# Changes to a minibinder against a VCBS domain-containing protein

The target was a VCBS domain-containing protein from Gammaproteobacteria.

Target sequence: VDGNALKVTGILSGTSGTATTVNASGDTVLTNSYGTLTIRADDSYSFNANGADAQKLAAGQPAGVVFTYTVTDGTVERTSTLTIIITGTNDA

Starting binder: SDDEKLYLEILLNLRLIMAFYASSQFPYLKIKPTPDMPVNYFEIDGDKLTVKFGKGSVEIDLSDKSRSKEDIAKEILEAIKEYEKNQ

The two are predicted to dock like this:
Amino acid sequence: VDGNALKVTGILSGTSGTATTVNASGDTVLTNSYGTLTIRADDSYSFNANGADAQKLAAGQPAGVVFTYTVTDGTVERTSTLTIIITGTNDA
Amino acid sequence: SDDEKLYLEILLNLRLIMAFYASSQFPYLKIKPTPDMPVNYFEIDGDKLTVKFGKGSVEIDLSDKSRSKEDIAKEILEAIKEYEKNQ
């Protein structure tokens, strides 16, 4: 609710490349080797593990899926990374 | 503010891990957040979300669909703030 509007404005899959601006008027779609992340205009997120690398994980095998995001107050941007760790199932 | 930034980052991490959770393809999930957050990890095991911060934690039942992600993120923020107050 802050009038200087801290917000997340960019997100990308991985640590390099061009961040996708999160779109207030439509879907933002990020695809990586593990699957597809969709960010909807109402800020709901969904993920579909339809990537080849998700299908290749052995049961119990961990994999890190990295996302990079930007937070801004309109003048200063700060870029940060997070890693979501998924674990393969016995479906290889 | 610092609290506003932390709230936004909690909400981002929550939206991401819950998106993976809702896909129903991962019975166990963990986020290692950016190192400058005062959160060690977000973890989903089954329907239980655990957020760990130092020696404190909060657990949230994701099978309860009545709570918005915004309300959950506020609860997480408040738990972190209470933990920091007592250090």

The structures and all effects on binding described here came from computational prediction, not experiment.

## Step 1: L16->V, F20->H, K32->A

On the binder's first helix, L16 lay against target L37, Y45, F67 and L82, and F20 against target F47, F67, I84 and I86. In the binder's strand, K32 paired backbones with target T83. The variant ranked far worse than the start and had no reliable placement. Smaller or more polar side chains probably filled this hydrophobic patch poorly.

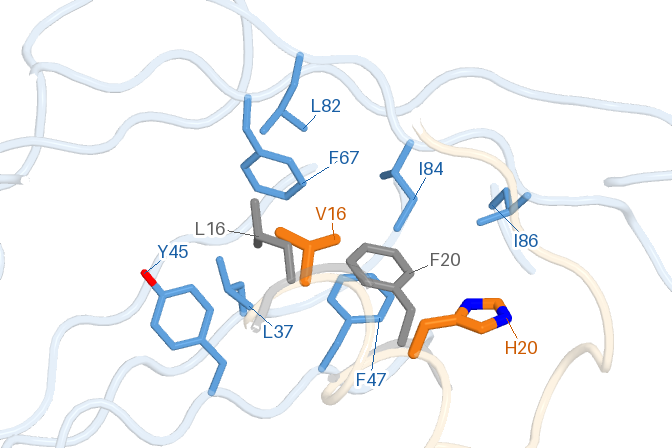
L16->V and F20->H on the earlier pose near target Y45, F47 and F67, with old side chains gray, new ones orange and the target blue. The close-ups each come from a single predicted structure, whose polar contacts are dashed; only those that persist from model to model count as bonds in the text.

## Step 2: E4->D, L8->Q, K30->H

Binder E4 grazed target N4 and L6, L8 rested on target L6, and K30 paired backbones with target I85. These changes ranked far worse. The binder shifted, Q8 only brushed target L6, and H30 paired with target T83 instead, suggesting that the strand had slipped.

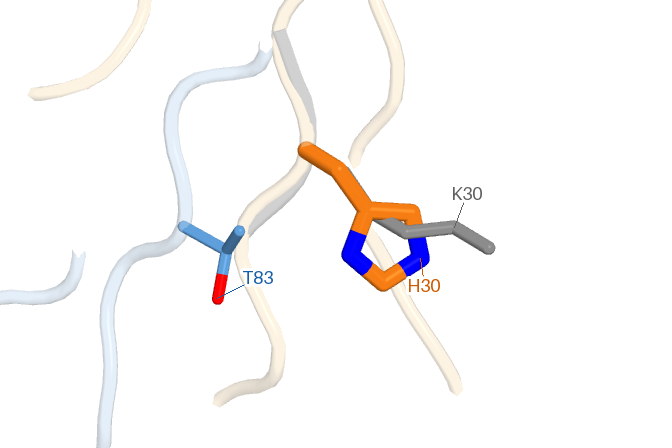
K30->H beside target T83, with the old binder superposed on the new pose.

## Step 3: N13->S, R15->Y, T34->N

Binder N13 skimmed target L82, R15 hydrogen-bonded to the target's D43 backbone, and loop residue T34 met target S80 and T81. The result ranked worse. N34 added a hydrogen bond to target S80, but Y15 lost the one to D43, which may have mattered more.

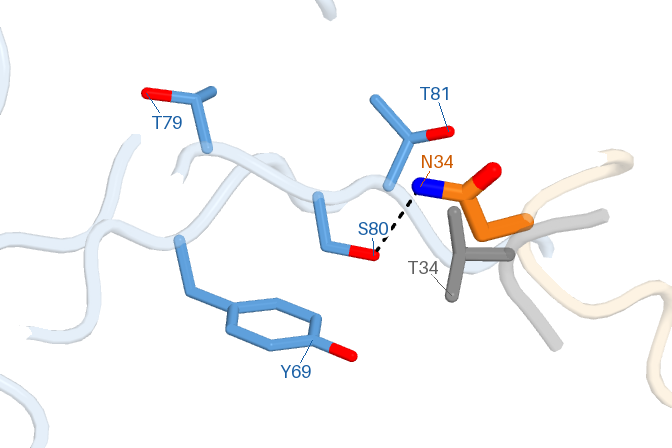
T34->N near target S80 and T81.

## Step 4: N13->L, F20->I, Q25->L

Binder N13 lay near target L82, F20 covered the patch around target F47, and loop residue Q25 hydrogen-bonded to the target's A49 backbone. This combination ranked far worse. In a shifted pose, L13 reached target Y69, but I20 missed target F67 and I86, and leucine could not replace glutamine's hydrogen bond. Either loss could have contributed.

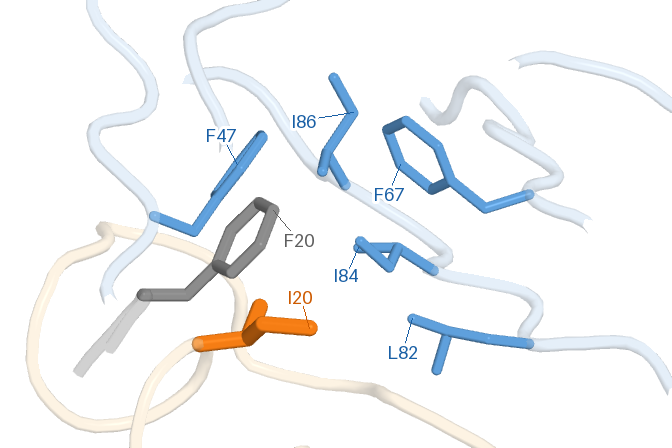
F20->I among target F47, F67, L82, I84 and I86.

## Step 5: L16->F, F20->I, K32->Y

Binder L16 and F20 shared target F67, while K32 leaned on target I85. The design ranked worse. Y32 kept the backbone pairing, but F16 reached toward target V8 and I11, and I20 held only target F47 and I84. Neither touched F67, so moving the ring up the helix apparently did not preserve the fit.

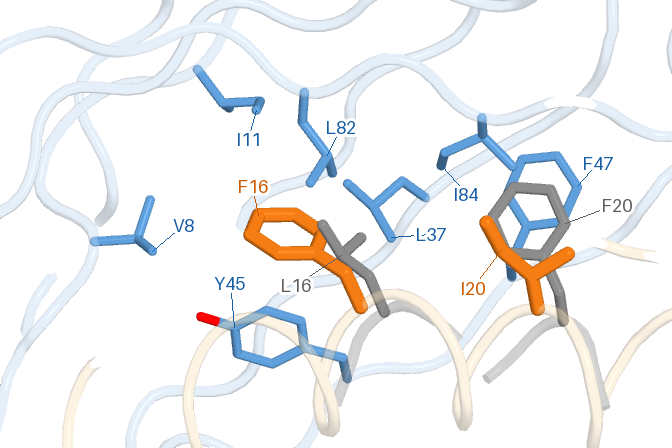
L16->F and F20->I near target V8, I11, Y45 and F47.

## Step 6: A19->L, K30->R, P33->D

Binder A19 sat against target Y45 and S46, K30 paired with target I85, and P33 grazed target T81 and L82. The variant ranked far worse, with no dependable pose. Leucine may have crowded the space at 19, or aspartate may have suited the nonpolar L82 poorly.

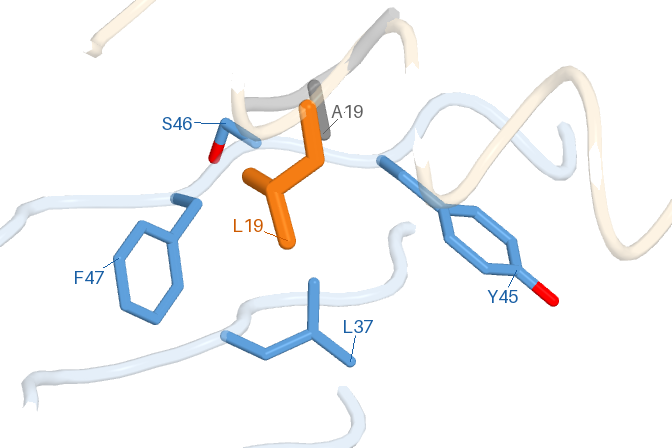
A19->L on the earlier pose, near target Y45 and S46.

## Step 7: L11->E, A22->E, I31->A

Helix residues L11 and A22 had no stable target contact, while strand residue I31 lay on target L82 and I84. This set ranked better and became the working design. A31 kept both partners, and the glutamates only brushed the target. Elsewhere, binder E9 gained a salt bridge to target R78, and K5 and L8 met target V76 and V71, respectively. The helix may have seated better, though no single change could be credited.

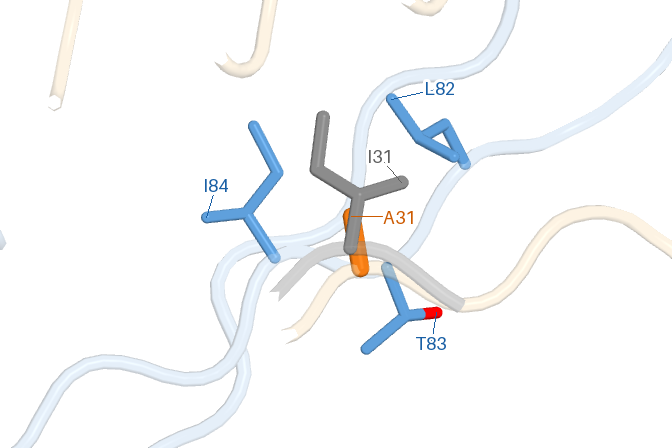
I31->A against target L82, T83 and I84.

## Step 8: P33->F, M37->G

Binder P33 now rested on target L82, and loop residue M37 made no lasting contact. The pair ranked worse than the working design. F33 still touched L82, but binder E9 lost target Y69 and binder L16 lost target F67, hinting at an indirect effect on the helix.

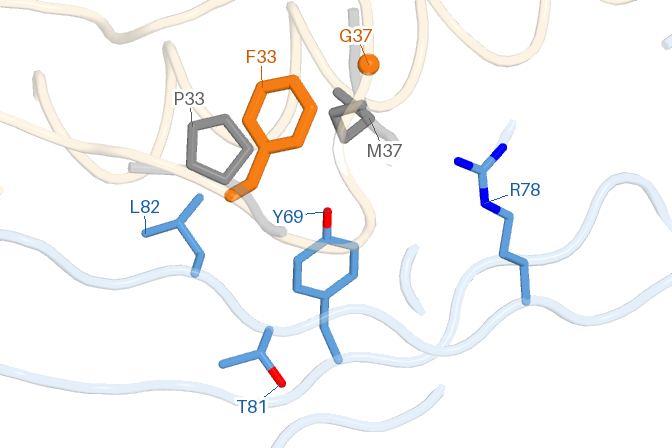
P33->F and M37->G with target Y69, R78, T81 and L82.

## Step 9: S24->G, P33->F

Binder S24 sat in a loop without steady target contact, and P33 lay on target L82. This too ranked worse. F33 found no new partner, while binder L16 lost target F67 and A31 lost target I84. The ring, common to both steps, may have disturbed nearby packing.

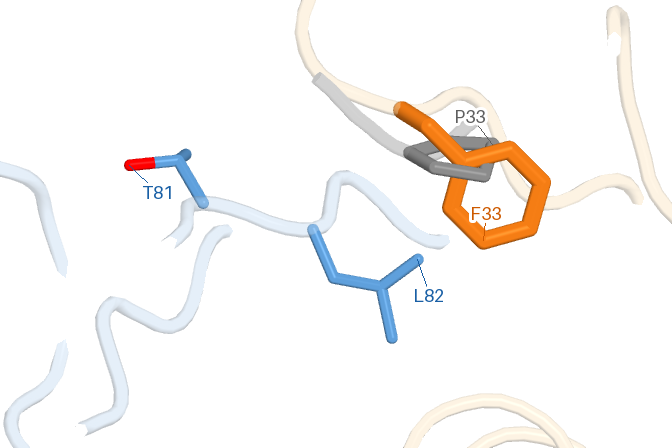
P33->F beside target T81 and L82.

## Step 10: R15->Y, A31->N, E70->D

Binder R15 bonded to the target's D43 backbone, A31 touched target L82 and I84, and E70, on the second helix, hydrogen-bonded to target N4. Together the changes ranked far worse. Both hydrogen bonds disappeared, and N31 placed a polar amide against hydrophobic side chains, each a plausible cost.

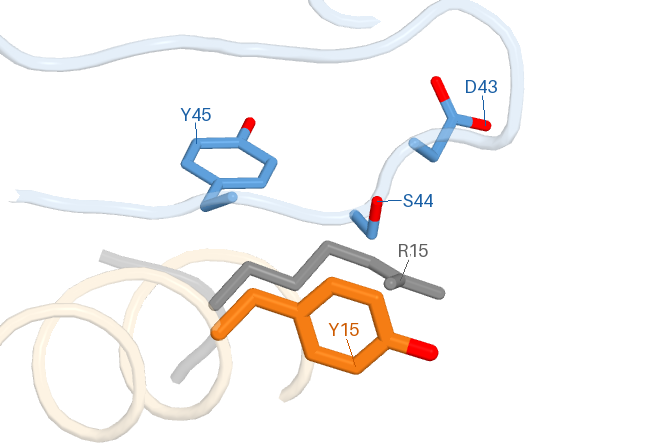
R15->Y beside target D43, S44 and Y45.

## Step 11: E4->D, S24->G, M37->G

Binder E4 skimmed target L6, and neither S24 nor M37 engaged the target steadily. The variant ranked better and was carried forward. D4 brushed target V76, the glycines stayed free, and target Y69 traded binder E9 for L16. These contacts did not clearly explain the gain. All these changes had appeared in poorer variants, so context evidently mattered.

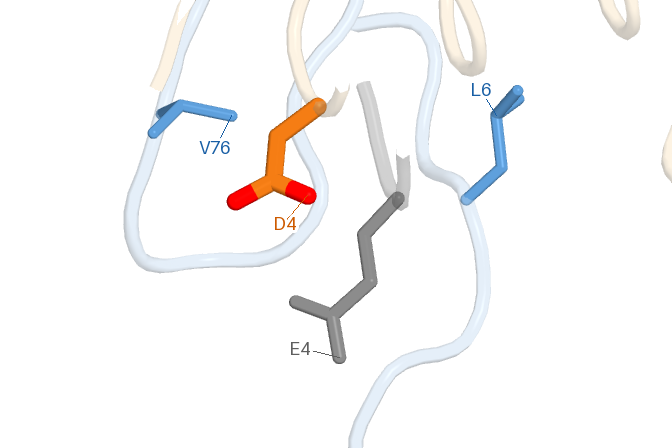
E4->D near target L6 and V76.

## Step 12: E9->G, R15->L, F26->W

Binder E9 had a salt bridge to target R78 and a hydrogen bond to target S80, R15 bonded to target D43, and loop residue F26 covered target F47, A49 and I86. The outcome ranked far worse. W26 kept those partners, but G9 and L15 lost their polar links, the likelier cause. Glycine may also have destabilized the helix.

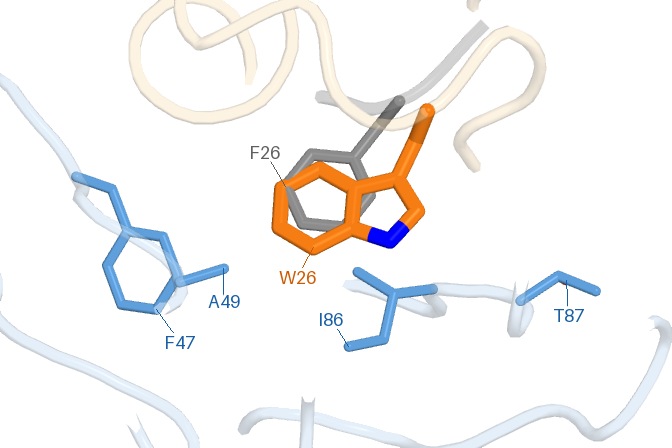
F26->W against target F47, A49 and I86.

## Step 13: L12->F, A19->P, L29->A

Binder L12 nestled among target L6, V8, Y45, Y69 and V71, A19 met target Y45 and S46, and L29 grazed the target's strand around I85. This trio ranked far worse. The binder moved, leaving F12 on target V71 and R78. The ring was probably too bulky, and proline may have distorted the helix.

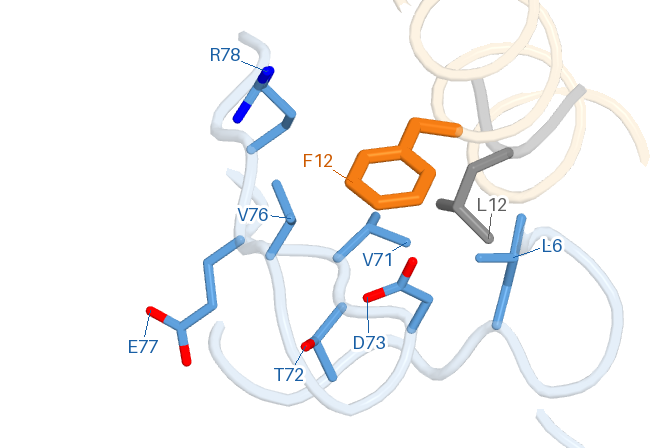
L12->F near target V71 and R78, with the old binder superposed on the new pose.

## Step 14: K5->R, A19->T, F20->Y

Binder K5 touched target V76, A19 met target Y45 and S46, and F20 contacted target F47, V65, F67, I84 and I86. Conservative as they looked, the changes ranked far worse. In the altered pose, R5 approached the like-charged target R78, T19 lost S46, and Y20 left F47 and F67. That nonpolar site may not have accommodated a hydroxyl.

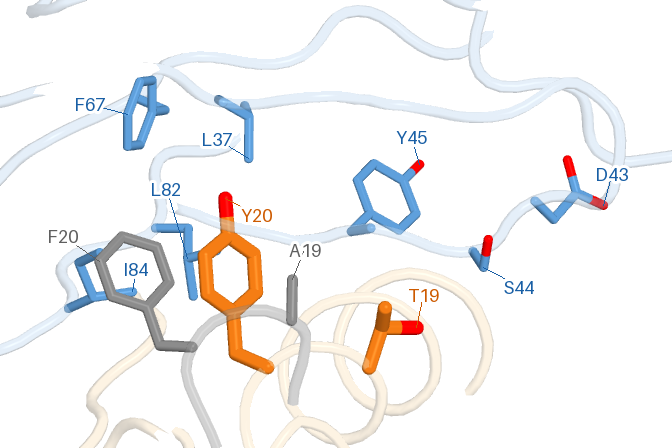
F20->Y and A19->T near target Y45, L82 and I84.

## Step 15: R15->Q, L16->V, K32->D

Binder R15 bonded to target D43, L16 lay on target L37, Y45, Y69 and L82, and K32 paired with target T83. The design ranked far worse. Q15 moved to target L6, V16 toward target V8 and V71, and D32 paired with target T81. The binder had slid, perhaps because the shorter helix side chains no longer anchored it.

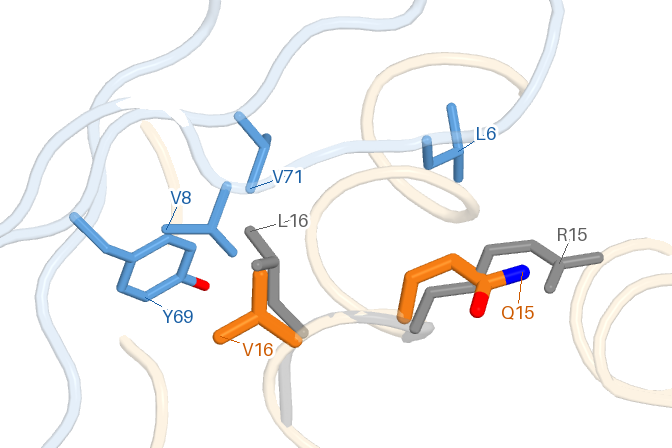
L16->V and R15->Q near target L6, V8, Y69 and V71, with the old binder superposed on the new pose.

## Step 16: L12->Q, A31->V

Binder L12 occupied the site around target V8 and Y69, and A31 lay on target L82 and I84. The pair ranked far worse. The pose changed, with Q12 keeping only target L6 and V71, and V31 only L82. Glutamine's polarity was the likelier problem, since the starting design had accommodated isoleucine at 31.

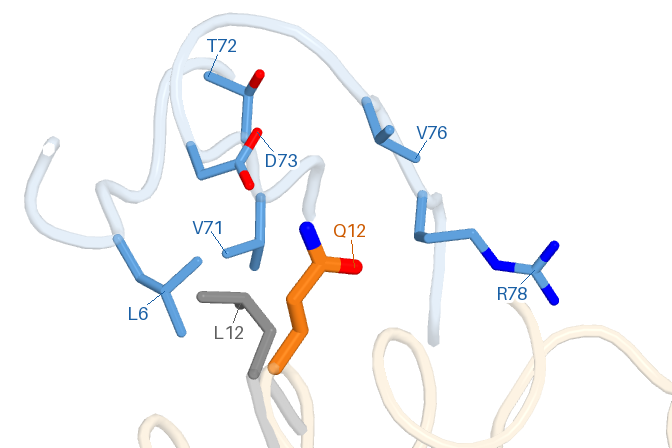
L12->Q near target L6 and V71, with the old binder superposed on the new pose.

## Step 17: L12->V, P33->F

Binder L12 touched target L6, V8, Y45, Y69 and V71, and P33 touched target L82. This variant ranked better and replaced the working design. V12 kept all its partners except Y45, F33 stayed on L82, and binder N13 settled against target Y69. A compact hydrophobic residue at 12 may have let the helix sit closer, but its effect was not separated from that of F33.

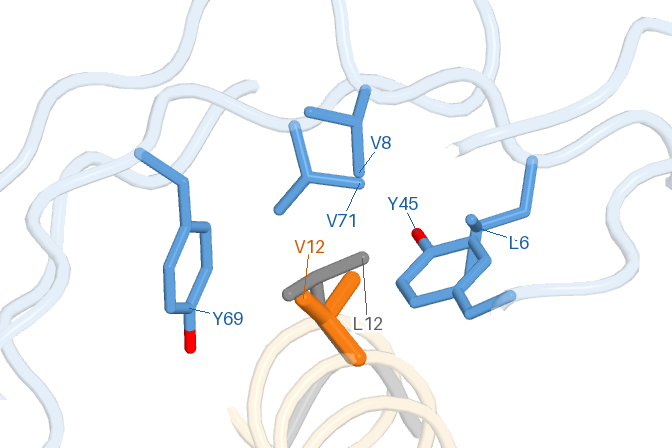
L12->V among target L6, V8, Y45, Y69 and V71.

## Step 18: R15->Q, L16->V, L29->A

Binder R15 bonded to target D43, L16 spanned target L37, Y45, F67, Y69 and L82, and L29 skimmed the target's strand. The changes ranked far worse. The binder shifted, Q15 only grazed D43, and V16 retained just Y45 and Y69. Both side chains again seemed too short.

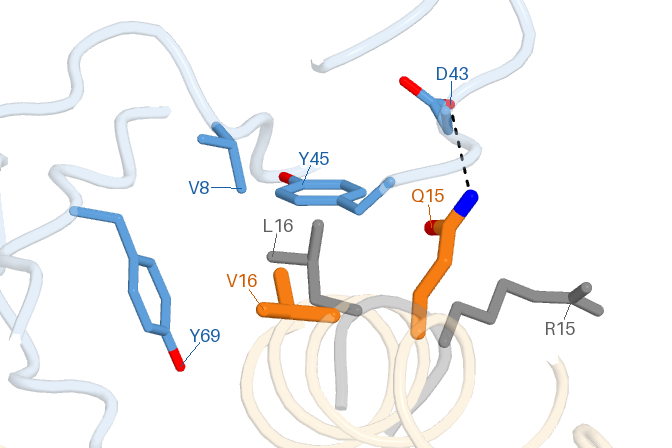
L16->V and R15->Q near target D43, Y45 and Y69, with the old binder superposed on the new pose.

## The resulting design

The best design came from step 17 and carried E4->D, L11->E, L12->V, A22->E, S24->G, I31->A, P33->F and M37->G. It ranked far better than the start, with a confidently predicted interface.

Final binder: SDDDKLYLEIEVNLRLIMAFYESGQFPYLKAKFTPDGPVNYFEIDGDKLTVKFGKGSVEIDLSDKSRSKEDIAKEILEAIKEYEKNQ

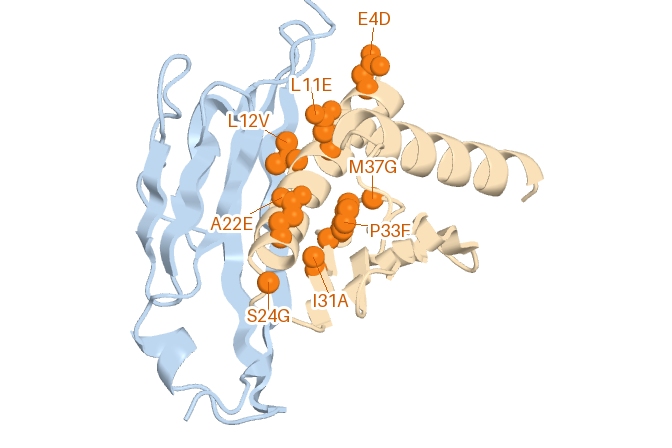
The final complex, with the target pale blue, the binder pale orange and changed side chains as orange spheres.

## What the target wants from a binder

Because the changes came in groups, preferences at single positions remained inferences. The predictions favored a helix presenting a hydrophobic face to the target's strands: leucine at binder position 8 near target L6 and V71, a compact aliphatic residue at 12 near target V8 and Y69, leucine at 16 reaching target L37 and F67, alanine at 19 against target Y45, and phenylalanines at 20 and 26 around target F47 and I86.

At the margins, they favored binder E9 bridging to target R78, R15 reaching the target's D43 backbone, and Q25 bonding to target N48 and A49. Binder residues 30 and 32 paired backbones with target I85 and T83, with alanine sufficient between them. Phenylalanine at 33 appeared in an improvement only alongside V12.

The predictions disfavored polar residues at binder positions 8, 12, 20 and 31, a ring at 12, a shorter or bulkier residue at 16, replacing A19 or F20, and giving up the polar links of E9 and R15.